Side-chain swaps in a minibinder against a nuclear transport factor 2 family protein

The target was a nuclear transport factor 2 family protein from Micrococcales.

Target sequence: MTTTRTPEEVFAHHGQTLGGEDLEGIISDYADDAILIVQGKVYRGKDGARQVFIQLLSDVPQAQWELETVFADDVLYLGWKATGGGRKVENGVDTFIFADGMIRVQTVVYTVQPA

Starting sequence of the 66-residue minibinder: MKKKKNKKLYSFVVRLEDEEGRTFYALRRIEGKDEKEAKSKLRKLYKKAQEEEGIKMFIESEQQIN

Modelled complex:
Amino acid sequence: MTTTRTPEEVFAHHGQTLGGEDLEGIISDYADDAILIVQGKVYRGKDGARQVFIQLLSDVPQAQWELETVFADDVLYLGWKATGGGRKVENGVDTFIFADGMIRVQTVVYTVQPA
Amino acid sequence: MKKKKNKKLYSFVVRLEDEEGRTFYALRRIEGKDEKEAKSKLRKLYKKAQEEEGIKMFIESEQQIN
């Protein structure tokens, strides 16, 4: 059986775990040596991913998400909007780089507004 | 006066494709008495898009989250 997930398969799992607010499931997609750059700050590994997603889920809790995806080989451009907890994001933009069935690099920019 | 009650909460991953072949996803949290009602509400949300804007809709996954 194939044991390495494609970028699309990793992102599908990411969407599932994000929509359900499954923090451990979200973190499981990140490589041990992942690099996340969020709003210009660097977070590393699974611990870094945890910090990022604790903050994001607090910013827009129980959100409805709209995601626009553009895949090219191991790269994903993601545009996104979210509404939850009386707050919204209309300008989310991420880039993902996948490696070995995991998220290896991710950049994130977004602004939280009242809904 | 609240209309909230003992409904279940479902999380759906929805894939949408426009007429130009671009792909979008929606992560939707929808309350329902059961899966059937929640899915019916989900389909209603995208009915106009499918009928009037040429959007194709696919439910990629669903789960009860409470």

Every structure and outcome described here was computed, and none was measured.

The first mutant combined V13L and L27K in the binder, and its predicted affinity was far lower. In the starting design, V13 on the first strand rested against target Q16, while L27 on the second lay among target G15, L18, G19, W65 and L67. The mutant could not be placed reliably. A charged lysine probably suited that nonpolar patch poorly, although the larger side chain at 13 may have contributed.

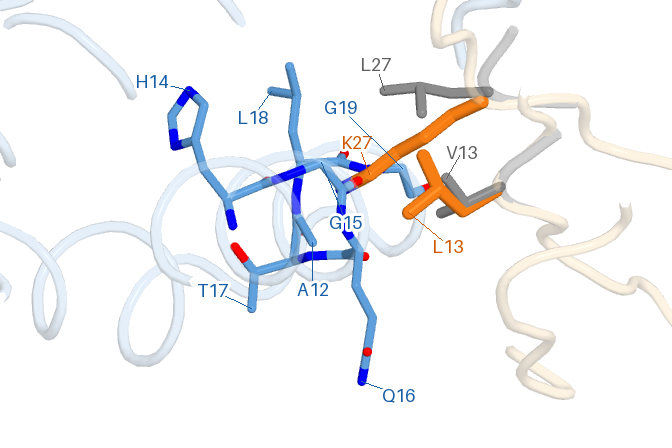
Binder swaps V13L and L27K overlaid on the earlier pose near target G15, Q16, L18 and G19, with old side chains gray, new ones orange and target residues blue. The close-ups each come from a single predicted structure, whose polar contacts are dashed; the description keeps to bonds found in a majority of the models.

V13Y with R29D was predicted to destabilize the complex severely, leaving no dependable binding mode. Binder R29 had hydrogen-bonded to the backbone of target G19, leaned on Q62 and used its own backbone to bond with Q64. Aspartate is short and cannot donate arginine's side-chain hydrogen bonds, while tyrosine is much bulkier than valine. Either swap could have been responsible.

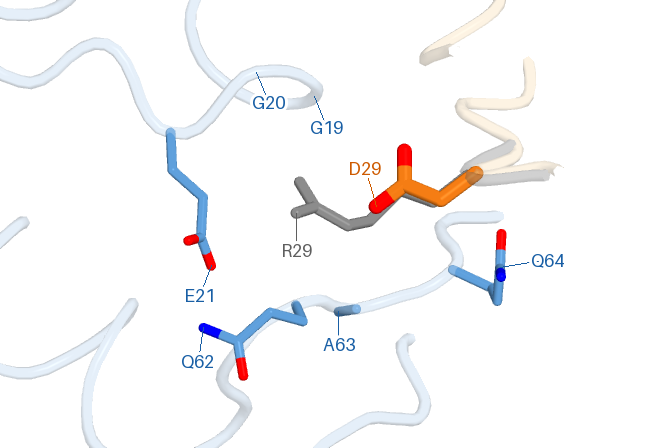
R29D overlaid on the earlier pose beside target G19, E21, Q62 and Q64.

The mutant carrying T23H and S61H ranked about the same as the starting design. Binder T23 had been hydrogen-bonded to target T69 through its backbone, whereas histidine only grazed E68 and T69. On the binder's third strand, H61 settled against target Q16, which serine had scarcely reached. The loss and gain may have cancelled, and neither swap was kept.

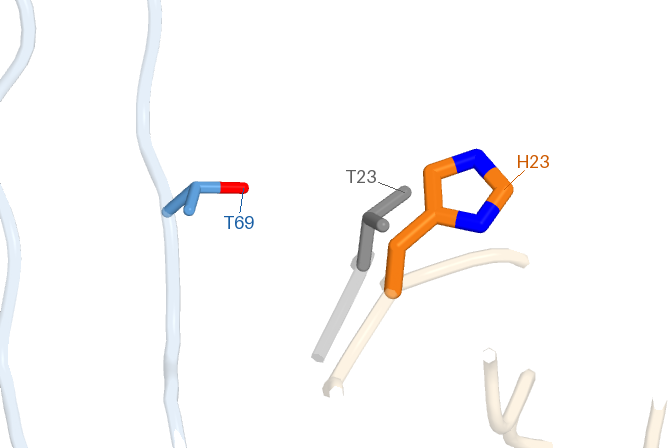
T23H beside target T69.

With M1N and F24S, predicted affinity was higher. Binder position 1 made no lasting contact with the target in either form, and position 24 lay against target E68 both before and after. A small hydroxyl group may be a better neighbor for glutamate than a phenyl ring, but the contacts did not explain the gain or separate the swaps. This mutant became the running best, and both swaps were carried forward.

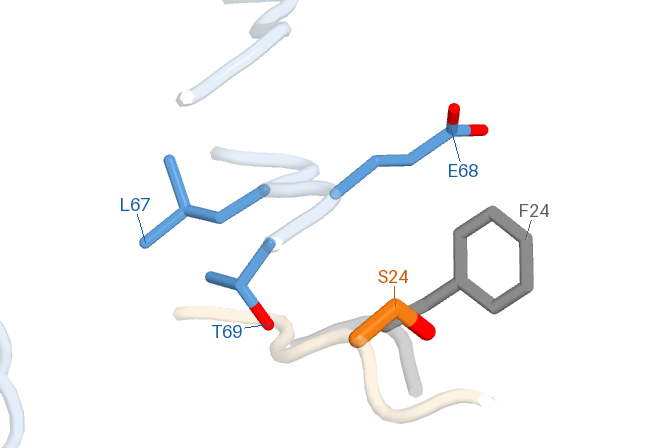
F24S beside target L67, E68 and T69.

V13I together with I65T ranked far worse than the new running best, and its position on the target was uncertain. Isoleucine added just one carbon to the binder valine that met target Q16. Threonine put a polar group at binder loop position 65, which had only brushed target G20. Space at 13 may have been tight, though the old contacts hardly accounted for so large a loss.

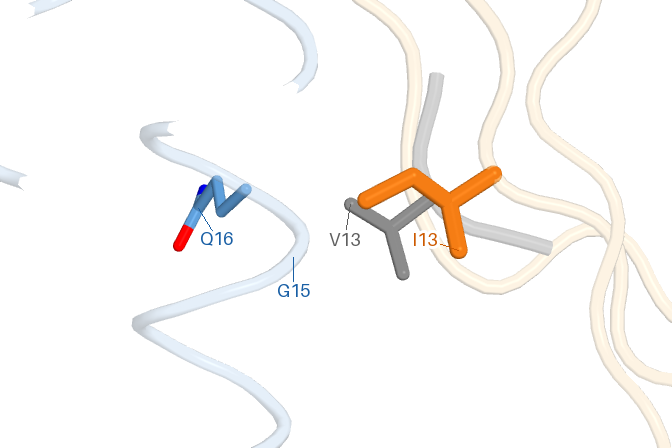
V13I near target G15 and Q16.

Predicted affinity also fell steeply for V13T with L27Q, which yielded no trustworthy model of the complex. Threonine is close to valine in size, so crowding against target Q16 was an unlikely cause. Both swaps added polarity, however. The amide of binder Q27 would have faced target L18, W65 and L67, where it would probably have shed water without finding replacement hydrogen bonds.

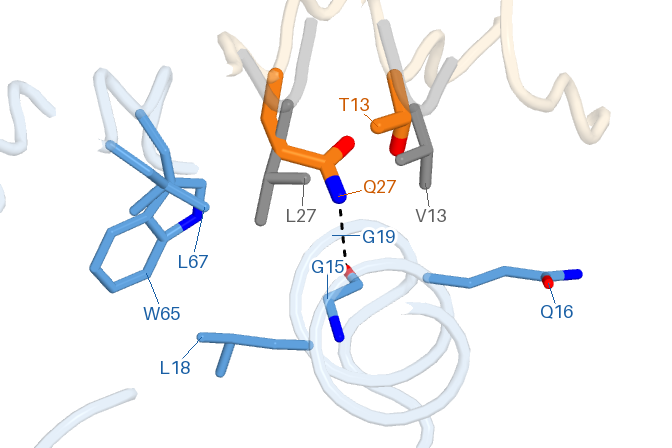
V13T and L27Q among target G15, Q16, L18, G19, W65 and L67.

The pair L27F and R29L was predicted to destabilize the complex greatly, and no convincing arrangement emerged. Phenylalanine kept binder position 27 nonpolar, but its rigid ring may have been too large for the space between the target's helix and strand. Leucine at 29 could not replace arginine's hydrogen bond to the backbone of target G19. The two effects could not be told apart.

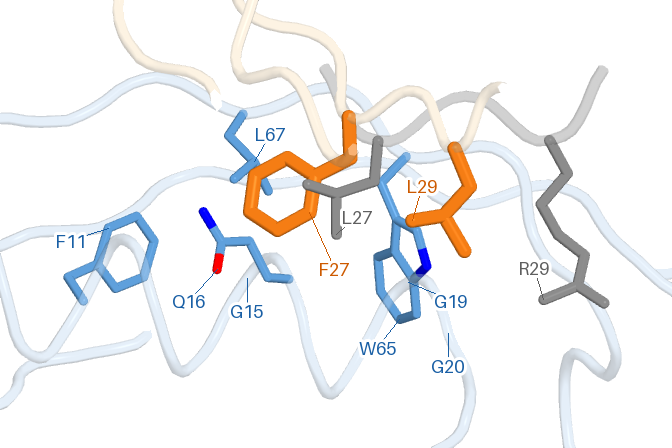
L27F and R29L near target F11, G15, G19, G20, W65 and L67.

The double alanine mutant, V13A with L27A, ranked worse. Binder A13 still met target Q16, and A27 retained both contact and backbone pairing with target W65, but it no longer reached G15, L18, G19 or L67. New contacts from binder Y25 to target A12 and binder S61 to target Q16 did not compensate. Small side chains apparently preserved the binding mode while leaving the nonpolar patch underfilled.

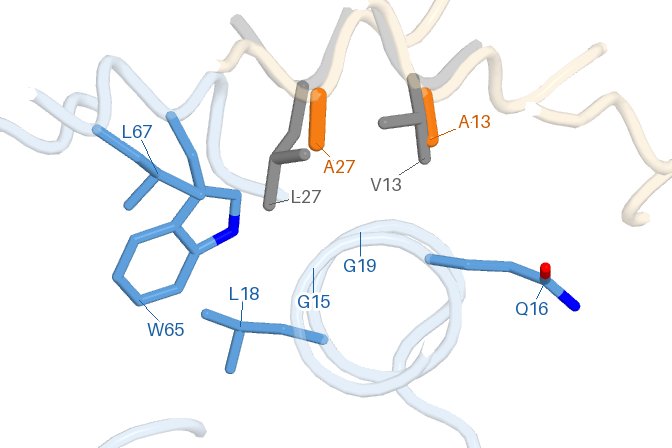
V13A and L27A facing target G15, Q16, L18, G19, W65 and L67.

Y25A combined with L27I had lower predicted affinity. Binder Y25 had covered target F11, L67 and T69; alanine kept only L67, including their backbone pairing. I27 held all of leucine's partners except G19. Binder S11 and V13 came to rest on target G19 and G15, respectively, but the hydrogen bond from S11 to G19 was lost, as was one from binder T23 to target T69. Removing the ring seemed the likeliest cost.

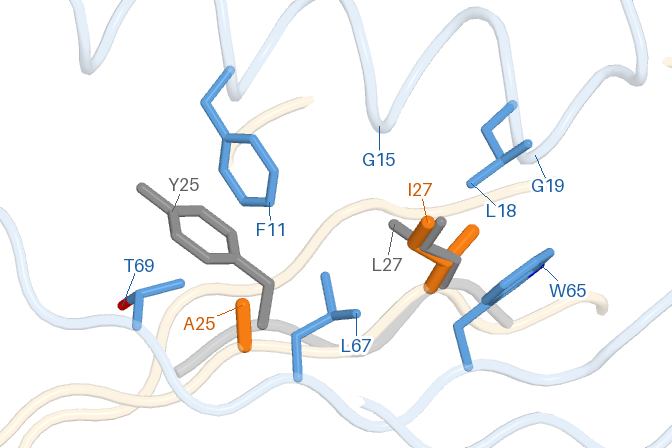
Y25A and L27I near target F11, G15, L18, W65, L67 and T69.

A26E with R28L was predicted to destabilize the complex. Binder A26 had made only glancing contact with target W65, while glutamate lay against target E66, bringing like charges together. L28 largely withdrew from target Q64, against which arginine had rested, and binder R29 lost its backbone hydrogen bond to that residue. Repulsion and a looser hold on Q64 plausibly outweighed a new contact between binder S61 and target Q16.

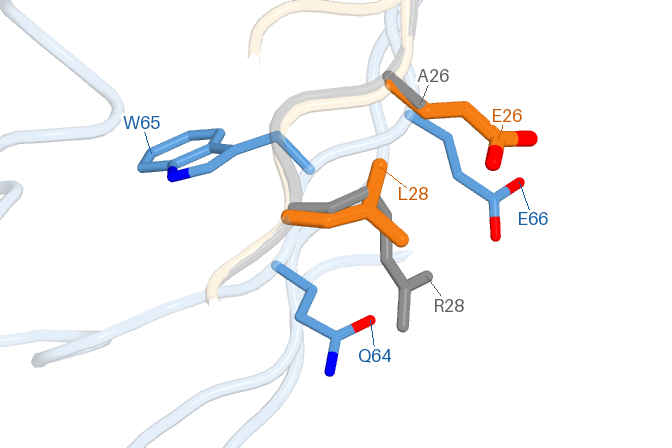
A26E and R28L opposite target Q64, W65 and E66.

Replacing both of those arginines, through R28M and R29A, gave a mutant that ranked far worse and could not be positioned with confidence. Methionine offered length but no charge where binder R28 had met target Q64. Alanine was too short to reproduce the side-chain contacts of R29 with target G19 and Q62. The swaps also removed positive charge near target E21 and E66, which may have mattered.

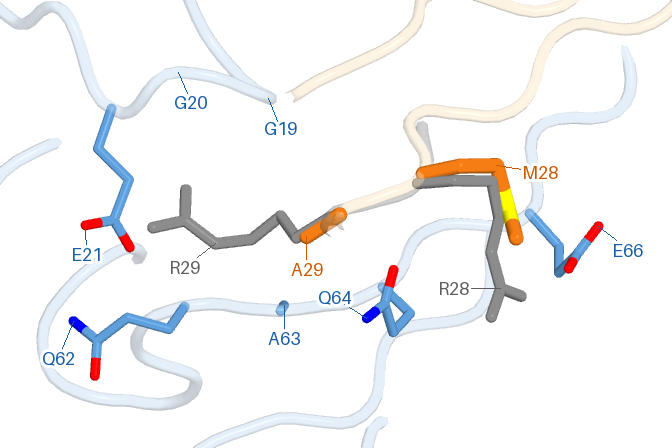
R28M and R29A overlaid on the earlier pose near target G19, E21, Q62, Q64 and E66.

For L27N with I65K, predicted affinity was far lower, and the binding mode was again unresolved. Asparagine resembles leucine in outline but would have presented a polar amide to target L18, W65 and L67. Lysine added charge at binder position 65, beside target G20. Its share was unknown, but the result echoed those of the mutants with lysine or glutamine at 27.

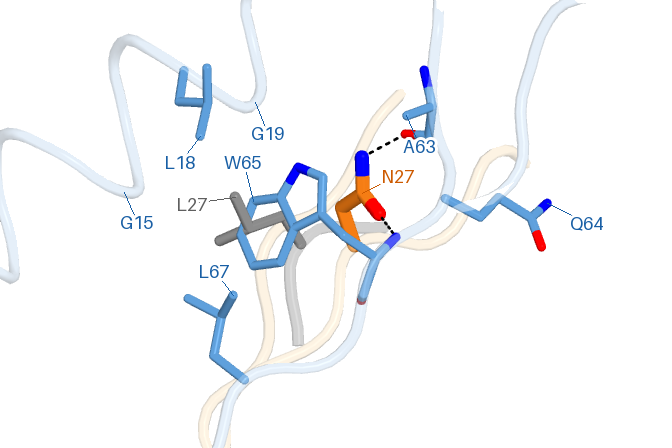
L27N among target G15, L18, G19, W65 and L67.

A26R and R29T together were predicted to destabilize the complex sharply. Binder R26 lay against target E66, a seemingly favorable charge pairing, and binder R28 gained a hydrogen bond to target Q64. T29, however, made only faint contact with G19 and Q64, without arginine's hydrogen bonds. Binder Y25 also left target F11, and binder T23 lost a hydrogen bond to target T69. Every mutant lacking R29 had fared very poorly, suggesting that it was an anchor, although it was never swapped alone.

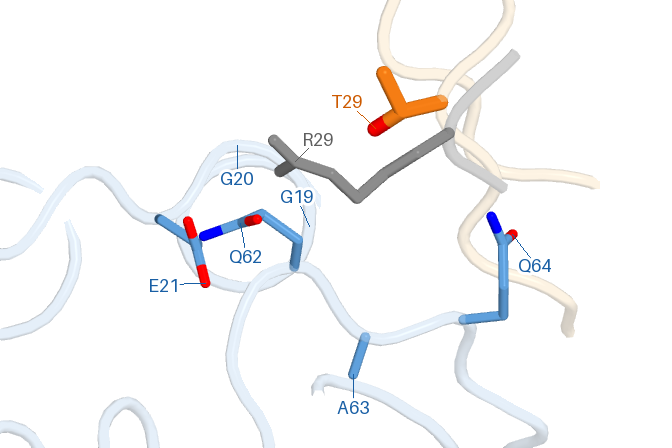
R29T near target G19, G20, Q62 and Q64.

The mutant with Y25L and L27I ranked worse. Binder L25 reached target F11 and L67 and kept the backbone pairing, but fell short of T69. I27 again gave up target G19. As in the Y25A mutant, binder S11 and V13 rested on target G19 and G15, while S11 and T23 each lost a hydrogen bond. Nonpolar bulk alone apparently did not replace the reach of tyrosine.

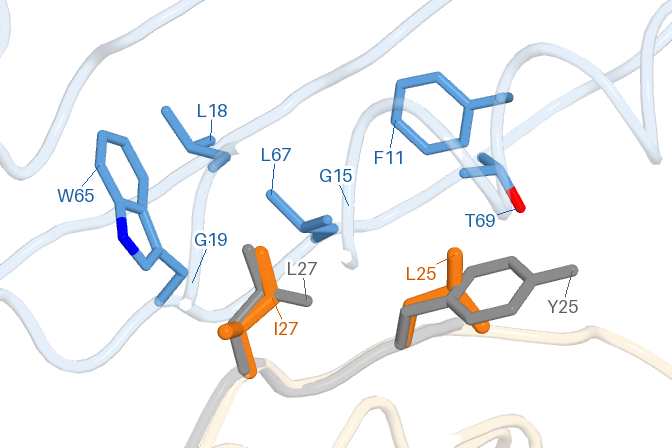
Y25L and L27I near target F11, G15, L18, W65, L67 and T69.

L27I paired with I65L was predicted to stabilize the complex. Binder I27 lost target G19 but kept G15, L18, W65 and L67, while L65 lightly touched both G19 and G20. Binder V13 gained target G15 and binder S61 gained Q16, although S11 lost its hydrogen bond to G19. Isoleucine favors strands and may have fitted more snugly, but neither swap could be credited alone. Its presence here suggested that the earlier L27I mutants had suffered from losing Y25. This mutant became the running best, with both swaps retained.

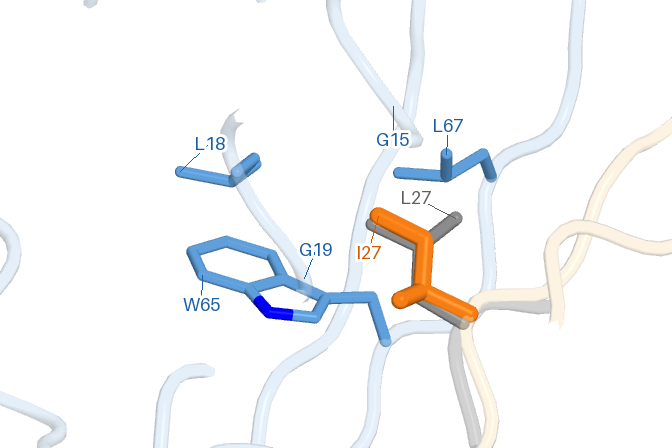
L27I among target G15, L18, G19, W65 and L67.

K3N with L42I left predicted affinity essentially unchanged. Position 3 in the binder's N-terminal loop and position 42 in its helix had no persistent target contact before or after. A hydrogen bond appeared between binder R28 and target Q64 without evident benefit, and the swaps were not kept.

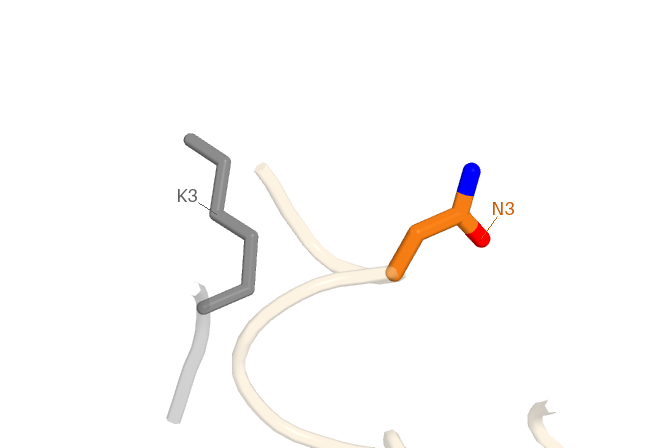
K3N with the earlier binder overlaid on the new pose and no target residue close enough to draw.

K2L with K4R ranked about level with the running best. Both positions lay in the binder's N-terminal loop, and neither the old nor the new side chains engaged the target steadily, which probably explained the indifference. These swaps were also left behind.

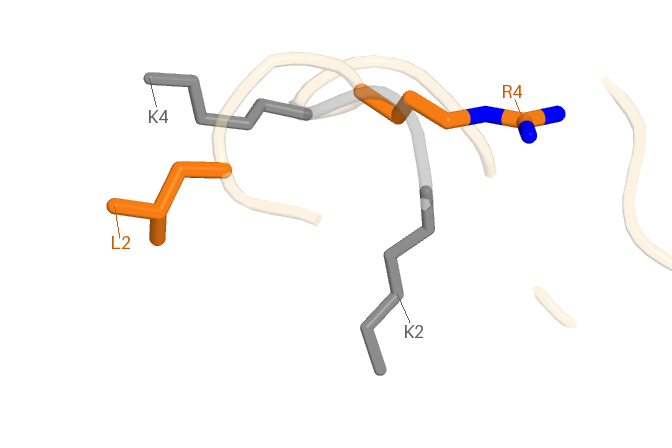
K2L and K4R with the earlier binder overlaid on the new pose and no target residue close enough to draw.

The best design overall carried M1N, F24S, L27I and I65L. It ranked better than the starting design, and its interface was predicted with confidence.

Final sequence: NKKKKNKKLYSFVVRLEDEEGRTSYAIRRIEGKDEKEAKSKLRKLYKKAQEEEGIKMFIESEQQLN

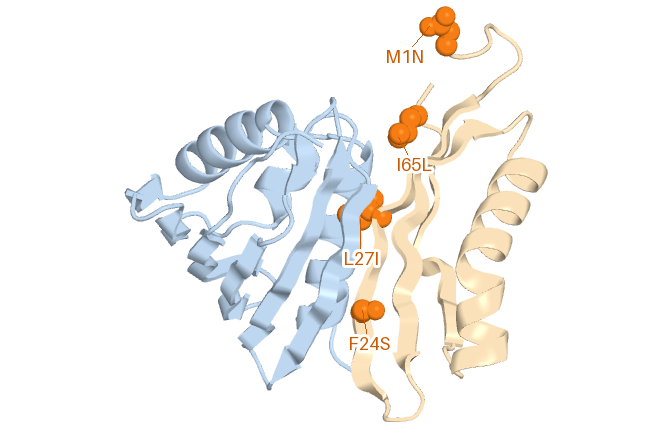
The final complex, with the target pale blue, the binder pale orange and side chains that differ from the start shown as orange spheres.

The predictions favored a binder strand that paired its backbone with target W65 and L67 and directed nonpolar side chains toward the neighboring helix. Binder position 27 did best with a medium-sized aliphatic residue, isoleucine or leucine, against target G15, L18, W65 and L67. Position 25 favored tyrosine, spanning target F11, L67 and T69, and position 29 favored arginine, reaching the G19 backbone and Q62. Valine at 13 covered target G15 and Q16. Around this core, small polar binder residues T23, S24 and S61 met target T69, E68 and Q16, respectively, and binder Q63 hydrogen-bonded to the Q16 backbone.

Because swaps came in pairs, the warnings remain inferences. The predictions argued against polar, aromatic or very small side chains at binder position 27, shortening Y25, replacing V13 or R29, putting polar groups at 65, and placing an acidic residue beside target E66.